Redesigning an antibody Fv against a DUF2783 domain-containing protein

The target was a DUF2783 domain-containing protein from Pseudomonadota, and its sequence was: MSHLNRSPNIPDPDGFYEALIQAQRDLSDAQADAFLAKLVLILANHVGDRAVLTEARELARRNTLENPPQ

The binder was an antibody Fv, a heavy and a light variable domain, and it started from: VH: QVQLQESGPGLVKPSETLSLTCTVSGGFTSFKYFDWTWIRQSPGKGLEWIGHIDGKGNTYYNPSLKSRLTISIDTSKTQFSLKLSSVTAADTAIYYCVRFQYLFGSAIWGQGTMVTVSS VL: DIQMTQSPSSLSASVGDRVTITCQASQDINDYLNWYQQKPGKAPKLLIYDADILATGVPSRFSGSGSGTDFTFTISSLQPEDIATYFCQHTYKNLSAFGGGTKVEIK

Co-folded model of the target and the binder:
């Protein structure tokens, strides 16, 4: 049974965070929302495993609800 | 490599305000995606989480300190700060600033700065 | 407020021994529990996050388990460089608190 890898897996994670911020430069809030939504779907398509994608969605939802933004 | 450095007075008089600044330097310095945290450590109380601020400016405070506590970000200076009012000897500790990313288990600690509350 | 009760406060063991430290949360914190190692004069180092996931570069002799209120940290075979104080930390509901620490010494 496939399951989500929760261990560290991104090489140079700060470099990735920087690239993600730079990709959003000069975007309006609406454009940034659309960018992130498209990026999620592109990455999900690359993962291509429904069980893994379900776990990721549920983890993200649970974490957001249990640690809500103020 | 990202580095955090605490700065501020090492000695504070009782009833005054403790004020510390954490300077973020070296590499990626954006506040987005991280929790920017103050933690202190004393022989009597061990490690104590003070509070944190996220990249949007939302603050989260230890309930025991909340009435005396302000944490803020200055993005133009790549700094975040701690103000703790009405200090007593119980506030004597080593103060750390820390960048946390809890979702992926990342923590970058400053070196710590000793603050003594004394007449 | 959620309080963390860590035990024991200190222990002494031989090189090669299995060492176990526990933390108990005053209420259910799911798996939002981290473990740290701190050596004298240094800031704590994150070893385990979300109860059982090793941080980058942490040796596999360190492990964690538990969820809810009862959590365990284990060193499978104690090494001389593992002399340190160990702390648990919860990160539930955008708040945090640390356990009282466990000082680990070599006999």

Every structure and every outcome in this talk came from a structure prediction model; no assay was run. H: marks the binder's heavy chain and L: its light chain, each numbered sequentially along the chain shown. Residues without a prefix are the target's.

The site had two helical stretches and two loops. One helical stretch ran from P13 to Q24 and offered the aromatic Y17, the greasy L20 and I21, and the acids D14 and E18. The other contributed R62, N63 and E66. The loops were R6 to I10 near the start of the chain and N67 to Q70 at its end, both rich in proline. In the starting model the heavy chain covered the first helix. H:F28, H:Y33 and H:F34 packed there, and H:R99 formed a salt bridge with D14. The light chain covered the second helix and the early loop. There L:Y32 met E66, while L:D31 and L:D50 paired with R6. Each design below was compared with the template, meaning the best design so far.

1. The first design carried H:Y33M/L:Y32W, one substitution in the first loop of each chain. It was predicted to bind much worse, and the template stayed as it was. In the template, H:Y33 packed on Y17, L20 and I21, while L:Y32 packed on E66 and hydrogen-bonded to it. The model was not sure enough of the new complex for its contacts to be read. Tryptophan lacks tyrosine's hydroxyl and methionine lacks its ring, so either swap could have hurt, and this pair could not say which did.

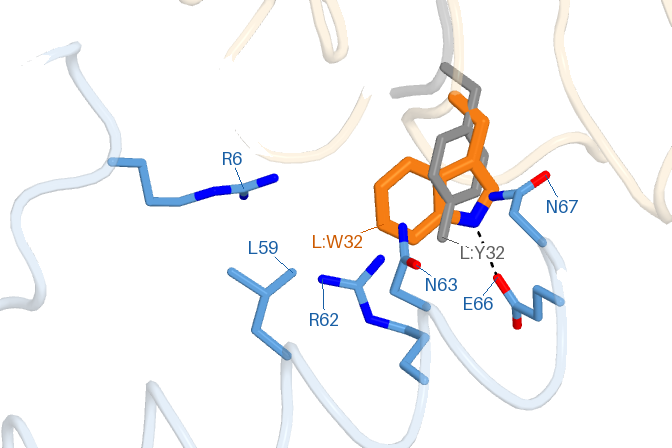
Close-up of L:Y32W, with the old side chain in gray, the new one in orange and target residues R6, L59, R62, N63, E66 and N67 in blue. Only one of the repeated predictions is pictured each time, with dashes for its possible hydrogen bonds; the text goes by what most predictions agree on, which may be fewer bonds.

2. Next came H:Y33V on its own, at the same heavy-chain position facing the first helix. This single substitution was predicted to be very harmful, so it was dropped. Again the model offered no pose that could be trusted. Valine is greasy but much smaller than tyrosine, and has neither ring nor hydroxyl. It probably could not fill the space over Y17, L20 and I21.

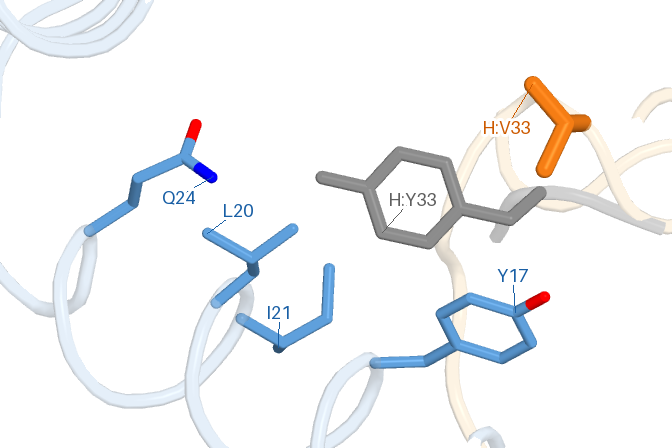
Close-up of H:Y33V with target residues Y17, L20, I21 and Q24.

3. H:Y60S changed the second heavy-chain loop, at the edge of the site near the target's last residue. The substitution was predicted to be harmless, no better and no worse, and the template was kept. H:Y60 had packed on Q70 and hydrogen-bonded to its backbone; serine held no lasting contact with the target. L:N94 also lost its packing on N67 and its hydrogen bond to the backbone of P68. Q70 is the chain's last residue, so contacts there may simply have been worth little.

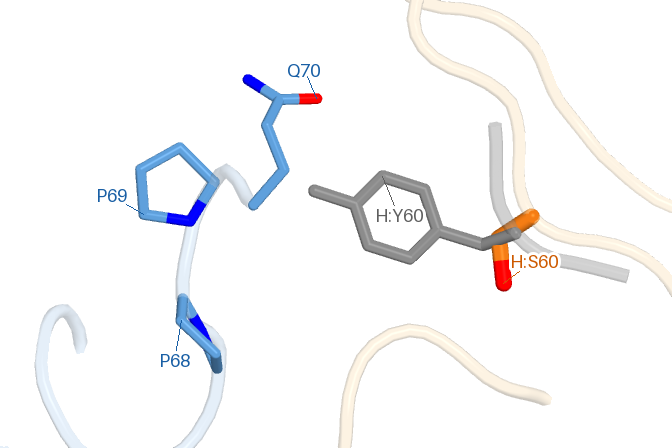
Close-up of H:Y60S with target residues P68, P69 and Q70.

4. H:T59L/L:Y92K paired a second-loop heavy-chain substitution with one in the third light-chain loop. The design was predicted to bind about as well as the template, which did not change. H:L59 made a hydrogen bond to Q70 through its own backbone, where threonine had only brushed that residue. L:Y92 had packed on E66, but the lysine made only slight contact with E66 and N67. Elsewhere, H:Y33 gained a hydrogen bond to Q24. Small gains may have offset a small loss, though the pair cannot show that.

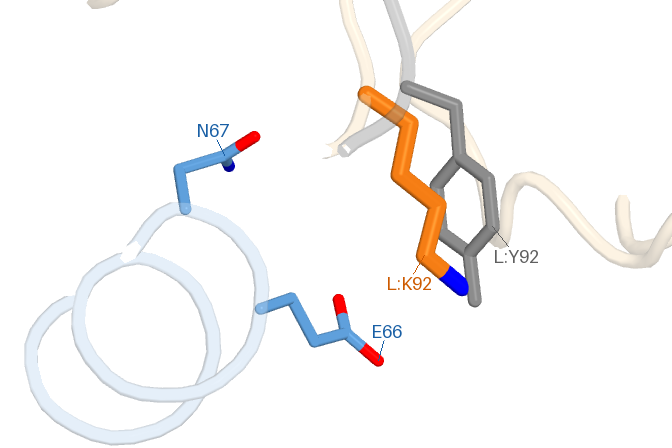
Close-up of L:Y92K with target residues E66 and N67.

5. L:Y49M altered a light-chain framework residue beside the target's early loop. It too was predicted to be harmless, and the template stood. The tyrosine had hydrogen-bonded to the backbone of R6 and packed on P8; the methionine kept neither contact, and L:I53 came away from S7. In exchange, H:Y33 hydrogen-bonded to Q24, and L:K93 formed a backbone-to-backbone hydrogen bond with E66. Those new contacts may have made up for the lost ones.

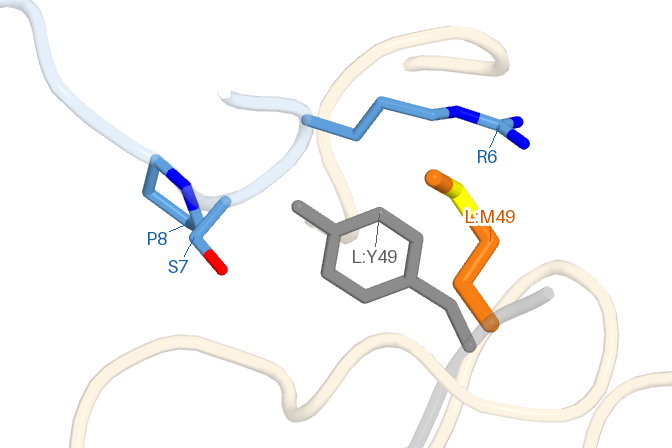
Close-up of L:Y49M with target residues R6, S7 and P8.

6. L:N30S/L:Y92M put two substitutions into light-chain loops facing the second helix. Together they were predicted to bind better, and this design became the template. L:N30 had hydrogen-bonded to both R62 and E66; the shorter serine kept only E66. L:M92 still packed on E66, as the tyrosine had. Over on the heavy chain, the backbone of H:F34 now hydrogen-bonded to Q70, while H:D35 packed on P69 and hydrogen-bonded to the backbone of Q70. There were losses as well: H:Y60 left Q70, and L:K93 and L:N94 gave up backbone hydrogen bonds to N67. The gain may have come from the heavy chain settling closer to the target's tail, but neither substitution can be credited alone.

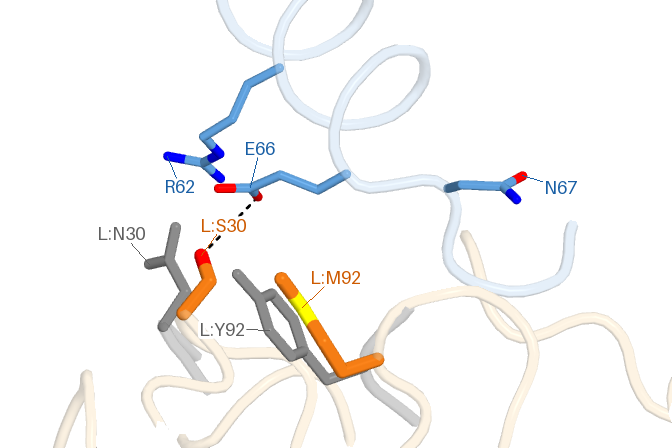
Close-up of L:N30S and L:Y92M with target residues R62, E66 and N67.

7. H:Q101G sat in the third heavy-chain loop, between the first helix and the tail. This substitution was predicted to be very harmful and went no further. That was more than the contacts would suggest, because H:Q101 had only grazed Y17 and Q70. With glycine, the model lost its confidence in the complex. Glycine makes a backbone more flexible, so the loop may have lost its shape, although the contacts do not show this directly.

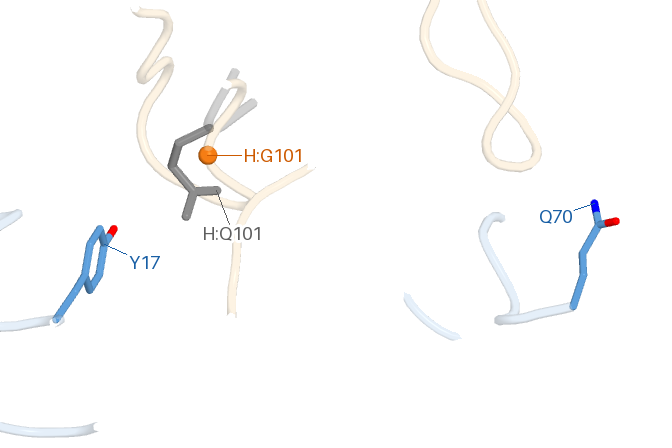
Close-up of H:Q101G with target residues Y17 and Q70.

8. H:D35Q/L:M92Y combined a new first-loop substitution on the heavy chain with a return to the original tyrosine on the light chain. The design was predicted to bind worse, and the template was retained. H:Q35 lost the aspartate's contacts with P69 and Q70, and the backbone of H:F34 lost its hydrogen bond to Q70. H:H52 and H:Y102 also stopped packing on P69. L:Y92 packed on E66 just as the methionine had, and L:K93 and L:N94 regained backbone hydrogen bonds to N67. Glutamine is longer than aspartate and may have fitted poorly, but the two substitutions were not tested apart.

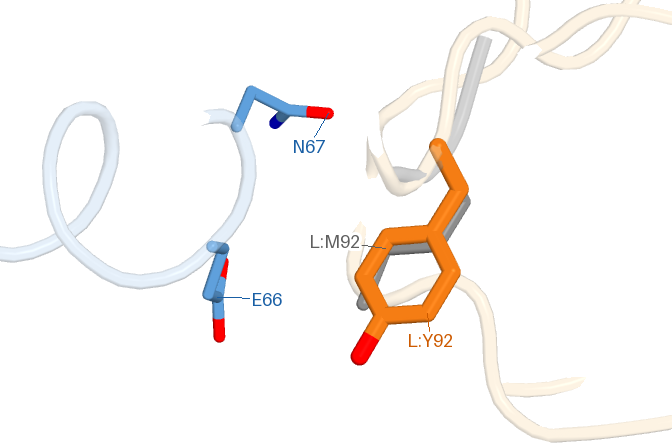
Close-up of L:M92Y with target residues E66 and N67.

9. H:D54Y replaced a small acid with a large aromatic residue in the second heavy-chain loop. It was predicted to bind much worse, leaving the template in place. H:D54 had made only slight contact with Q70, so no important interaction was visibly at stake. The model could not settle on a reliable complex with the tyrosine. Its bulk may have crowded the loop, but that is a guess from size alone.

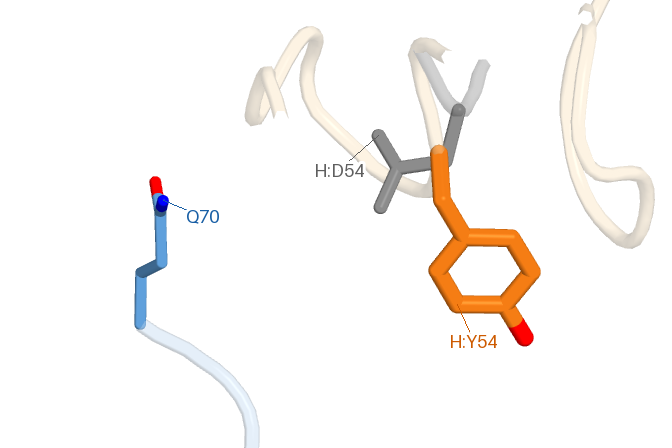
Close-up of H:D54Y with target residue Q70.

10. H:R99K/L:Y32M touched both halves of the site at once. The pair was predicted to be very harmful, and neither substitution was carried forward. H:R99 had formed the salt bridge with D14, while L:Y32 had packed on E66 and P68 and hydrogen-bonded to E66. No dependable pose came back. Lysine keeps the positive charge, whereas methionine cannot replace tyrosine's hydrogen bond. That makes the light-chain change a plausible culprit, but not a proven one.

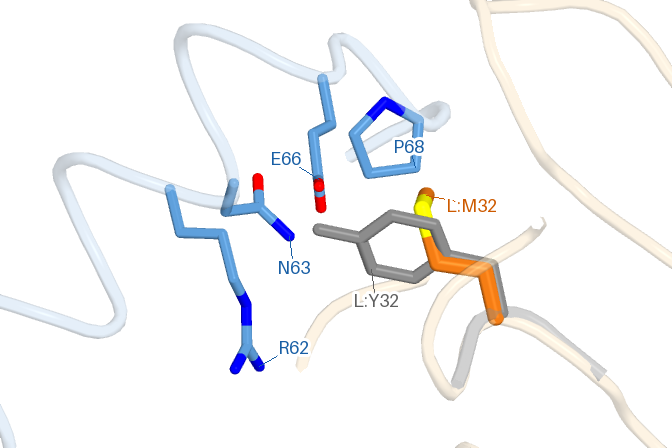
Close-up of L:Y32M, laid onto the earlier design's pose, with target residues R62, N63, E66 and P68.

11. H:S106Q lengthened a polar side chain in the third heavy-chain loop, near the start of the first helix. The substitution was predicted to be helpful, and the design became the new template. H:S106 had made no lasting contact with the target. H:Q106 packed on P13 and hydrogen-bonded to Y17. The likely reason is reach: glutamine is longer than serine and still polar. As the only change, it can take the credit.

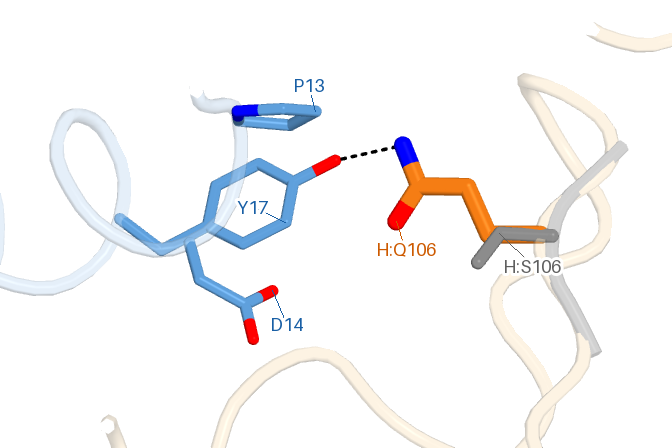
Close-up of H:S106Q with target residues P13, D14 and Y17.

12. H:R99H returned to the arginine that faced D14, this time with nothing else altered. The prediction was again much worse, and the arginine stayed. The template's salt bridge joined H:R99 to D14, and with histidine the model found no arrangement it could stand behind. Histidine is shorter than arginine and mostly uncharged at neutral pH, so it was probably a poor partner for the acid.

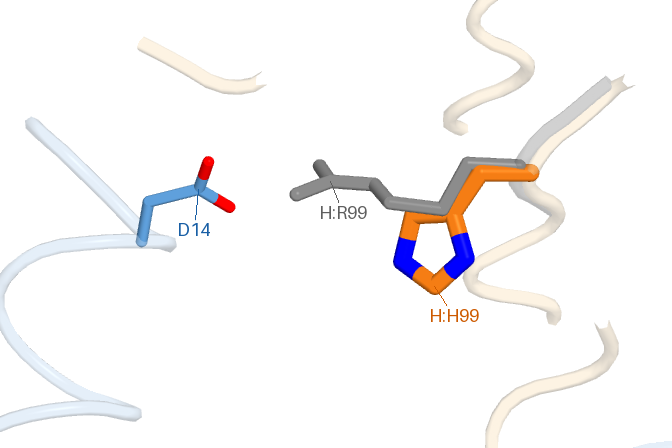
Close-up of H:R99H, laid onto the earlier design's pose, with target residue D14.

13. L:Y32R/L:N94T changed two light-chain loop residues around the second helix and the tail. This design was predicted to bind much worse, so the template held. L:R32 gained a salt bridge with E66 but also lay close to R62, which carries the same charge. L:N94 had hydrogen-bonded to N67 through both side chain and backbone and had packed on P69. L:T94 kept only packing on N67 and a backbone-to-backbone hydrogen bond with E66. On the heavy chain, H:D35 lost its contacts with P69 and Q70. Repulsion from R62 may have contributed, but the two substitutions cannot be separated.

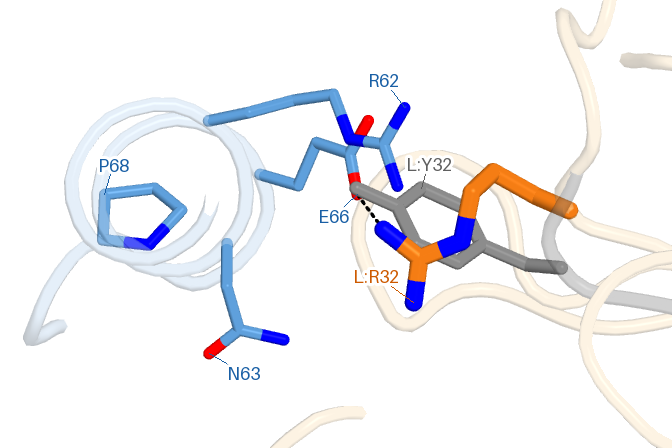
Close-up of L:Y32R with target residues R62, N63, E66 and P68.

14. H:G55L/L:S30A added bulk to the second heavy-chain loop and removed a hydroxyl from the first light-chain loop. Together they were predicted to be very harmful, and the template was unchanged. H:G55 had only skimmed Q70, while L:S30 had hydrogen-bonded to E66. The model's complex was too uncertain to interpret. Alanine cannot make the serine's side-chain hydrogen bond, and leucine may have been too large for its loop; either could be responsible.

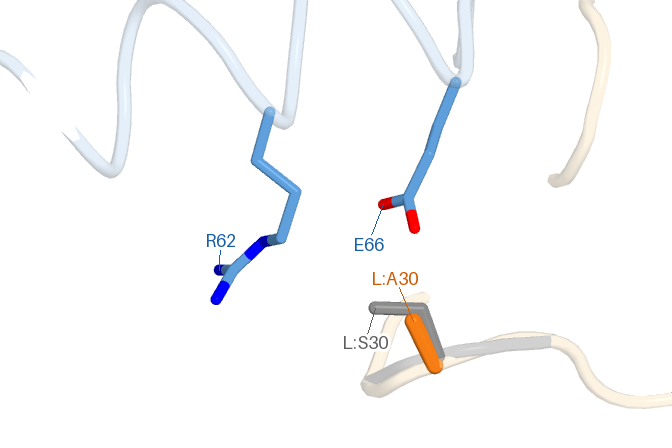
Close-up of L:S30A, laid onto the earlier design's pose, with target residues R62 and E66.

15. H:D35S revisited the first heavy-chain loop with a smaller residue. It was predicted to bind better and became the template. The contacts do not explain why. H:D35 had packed on P69 and hydrogen-bonded to the backbone of Q70, whereas H:S35 only just reached P69. L:D31 also lost its salt bridge with R62. Serine is smaller than either aspartate or glutamine, so it may have been easier to accommodate, but that remains a guess.

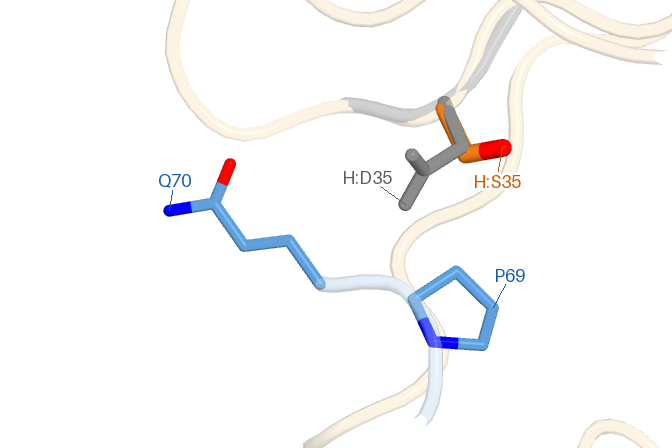
Close-up of H:D35S with target residues P69 and Q70.

16. H:F28P/H:Y102R changed the first and third heavy-chain loops together. The pair was predicted to be helpful, and the design replaced the template. H:P28 kept its packing on D14 and Y17 but gave up E18 and I21. Its neighbour H:T29 now packed on E18 and hydrogen-bonded to it through both backbone and side chain. H:R102 packed on P68 and P69 and hydrogen-bonded to N63 and to the backbone of P69, despite lying near the like-charged R6. It also kept the backbone-to-backbone hydrogen bond with Q70. Some packing was lost: H:K32 on I21, H:Y33 on Y17 and H:H52 on P69. The added polar contacts may have outweighed this, with credit shared between the two substitutions.

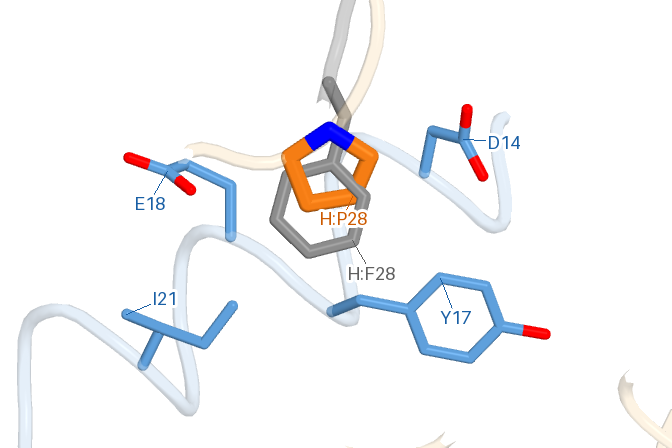
Close-up of H:F28P with target residues D14, Y17, E18 and I21.

17. H:F104V/L:I53V trimmed two greasy side chains, one on each chain. The design was predicted to bind worse, and the template was kept. H:F104 had packed on I10, F16 and Y17; H:V104 touched P13 instead. L:V53 stayed on R6 but lost S7. H:P28, H:R102 and H:Q106 each lost some packing too. New contacts appeared, including a salt bridge between L:D52 and R6, but they did not compensate. Valine is smaller than phenylalanine and has no ring, so it probably covered the greasy patch less well, though L:I53V may also have contributed.

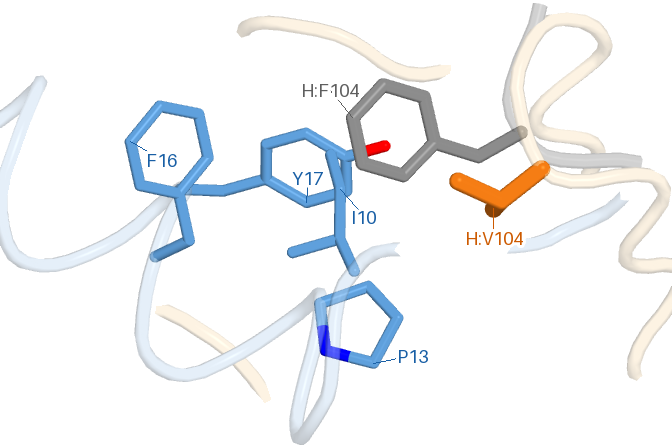
Close-up of H:F104V with target residues I10, P13, F16 and Y17.

18. H:K32P placed a proline in the first heavy-chain loop, over the first helix. On its own, this substitution was predicted to be very harmful, and it was rejected. H:K32 had hydrogen-bonded to Q24, and H:P32 made no lasting contact. H:T29 lost both hydrogen bonds to E18, and H:P28 left Y17. H:F31 did pack on Y17, and L:K93 and L:N94 gained backbone hydrogen bonds to N67. Proline has no polar side chain and stiffens the backbone, which may have disturbed the loop around it.

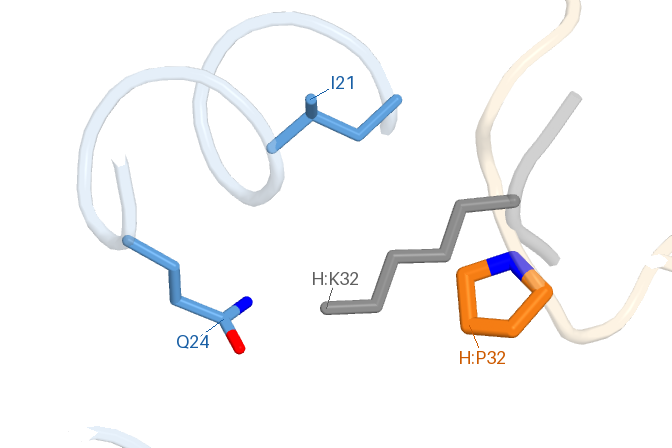
Close-up of H:K32P with target residues I21 and Q24.

That was the last design, so the template from H:F28P/H:Y102R finished as the best. It differed from the start by H:F28P, H:D35S, H:Y102R, H:S106Q, L:N30S and L:Y92M, and was predicted to bind far better than the starting design. Its sequence was: VH: QVQLQESGPGLVKPSETLSLTCTVSGGPTSFKYFSWTWIRQSPGKGLEWIGHIDGKGNTYYNPSLKSRLTISIDTSKTQFSLKLSSVTAADTAIYYCVRFQRLFGQAIWGQGTMVTVSS VL: DIQMTQSPSSLSASVGDRVTITCQASQDISDYLNWYQQKPGKAPKLLIYDADILATGVPSRFSGSGSGTDFTFTISSLQPEDIATYFCQHTMKNLSAFGGGTKVEIK

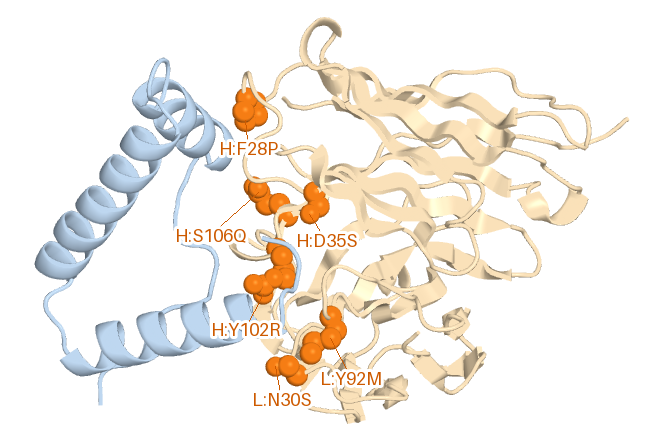
The whole final complex, with the target in pale blue, the binder in pale orange and the side chains that differ from the start as orange spheres.

What, then, did this target want from a binder? On the first helix, the predictions favored a tyrosine at H:33 over L20 and I21; valine alone failed there, and methionine failed in a pair. They favored arginine at H:99 facing D14. Histidine alone was very harmful, and lysine failed alongside a light-chain change, so lysine's own effect remains open. A long polar side chain at H:106, able to reach P13 and Y17, was helpful by itself. A large aromatic at H:104 looked right for I10, F16 and Y17, though its replacement was tested only in a pair.

On the second helix, the predictions favored keeping tyrosine at L:32 against E66 and P68. Tryptophan, methionine and arginine all fared much worse, but always beside another substitution. Serine at L:30 and methionine at L:92 did well together, both in contact with E66. Near the proline-rich tail, arginine at H:102 came with a gain shared with proline at H:28, and a small serine at H:35 helped for reasons the contacts leave unclear.

The predictions advised against proline at H:32, glycine at H:101 and tyrosine at H:54, even though the last two positions hardly touched the target. Loop residues can matter without making strong contacts. By contrast, H:60 and L:49 tolerated change when tested in the starting design, despite visible hydrogen bonds. A contact in a model is a reason to test a position, not proof that it matters.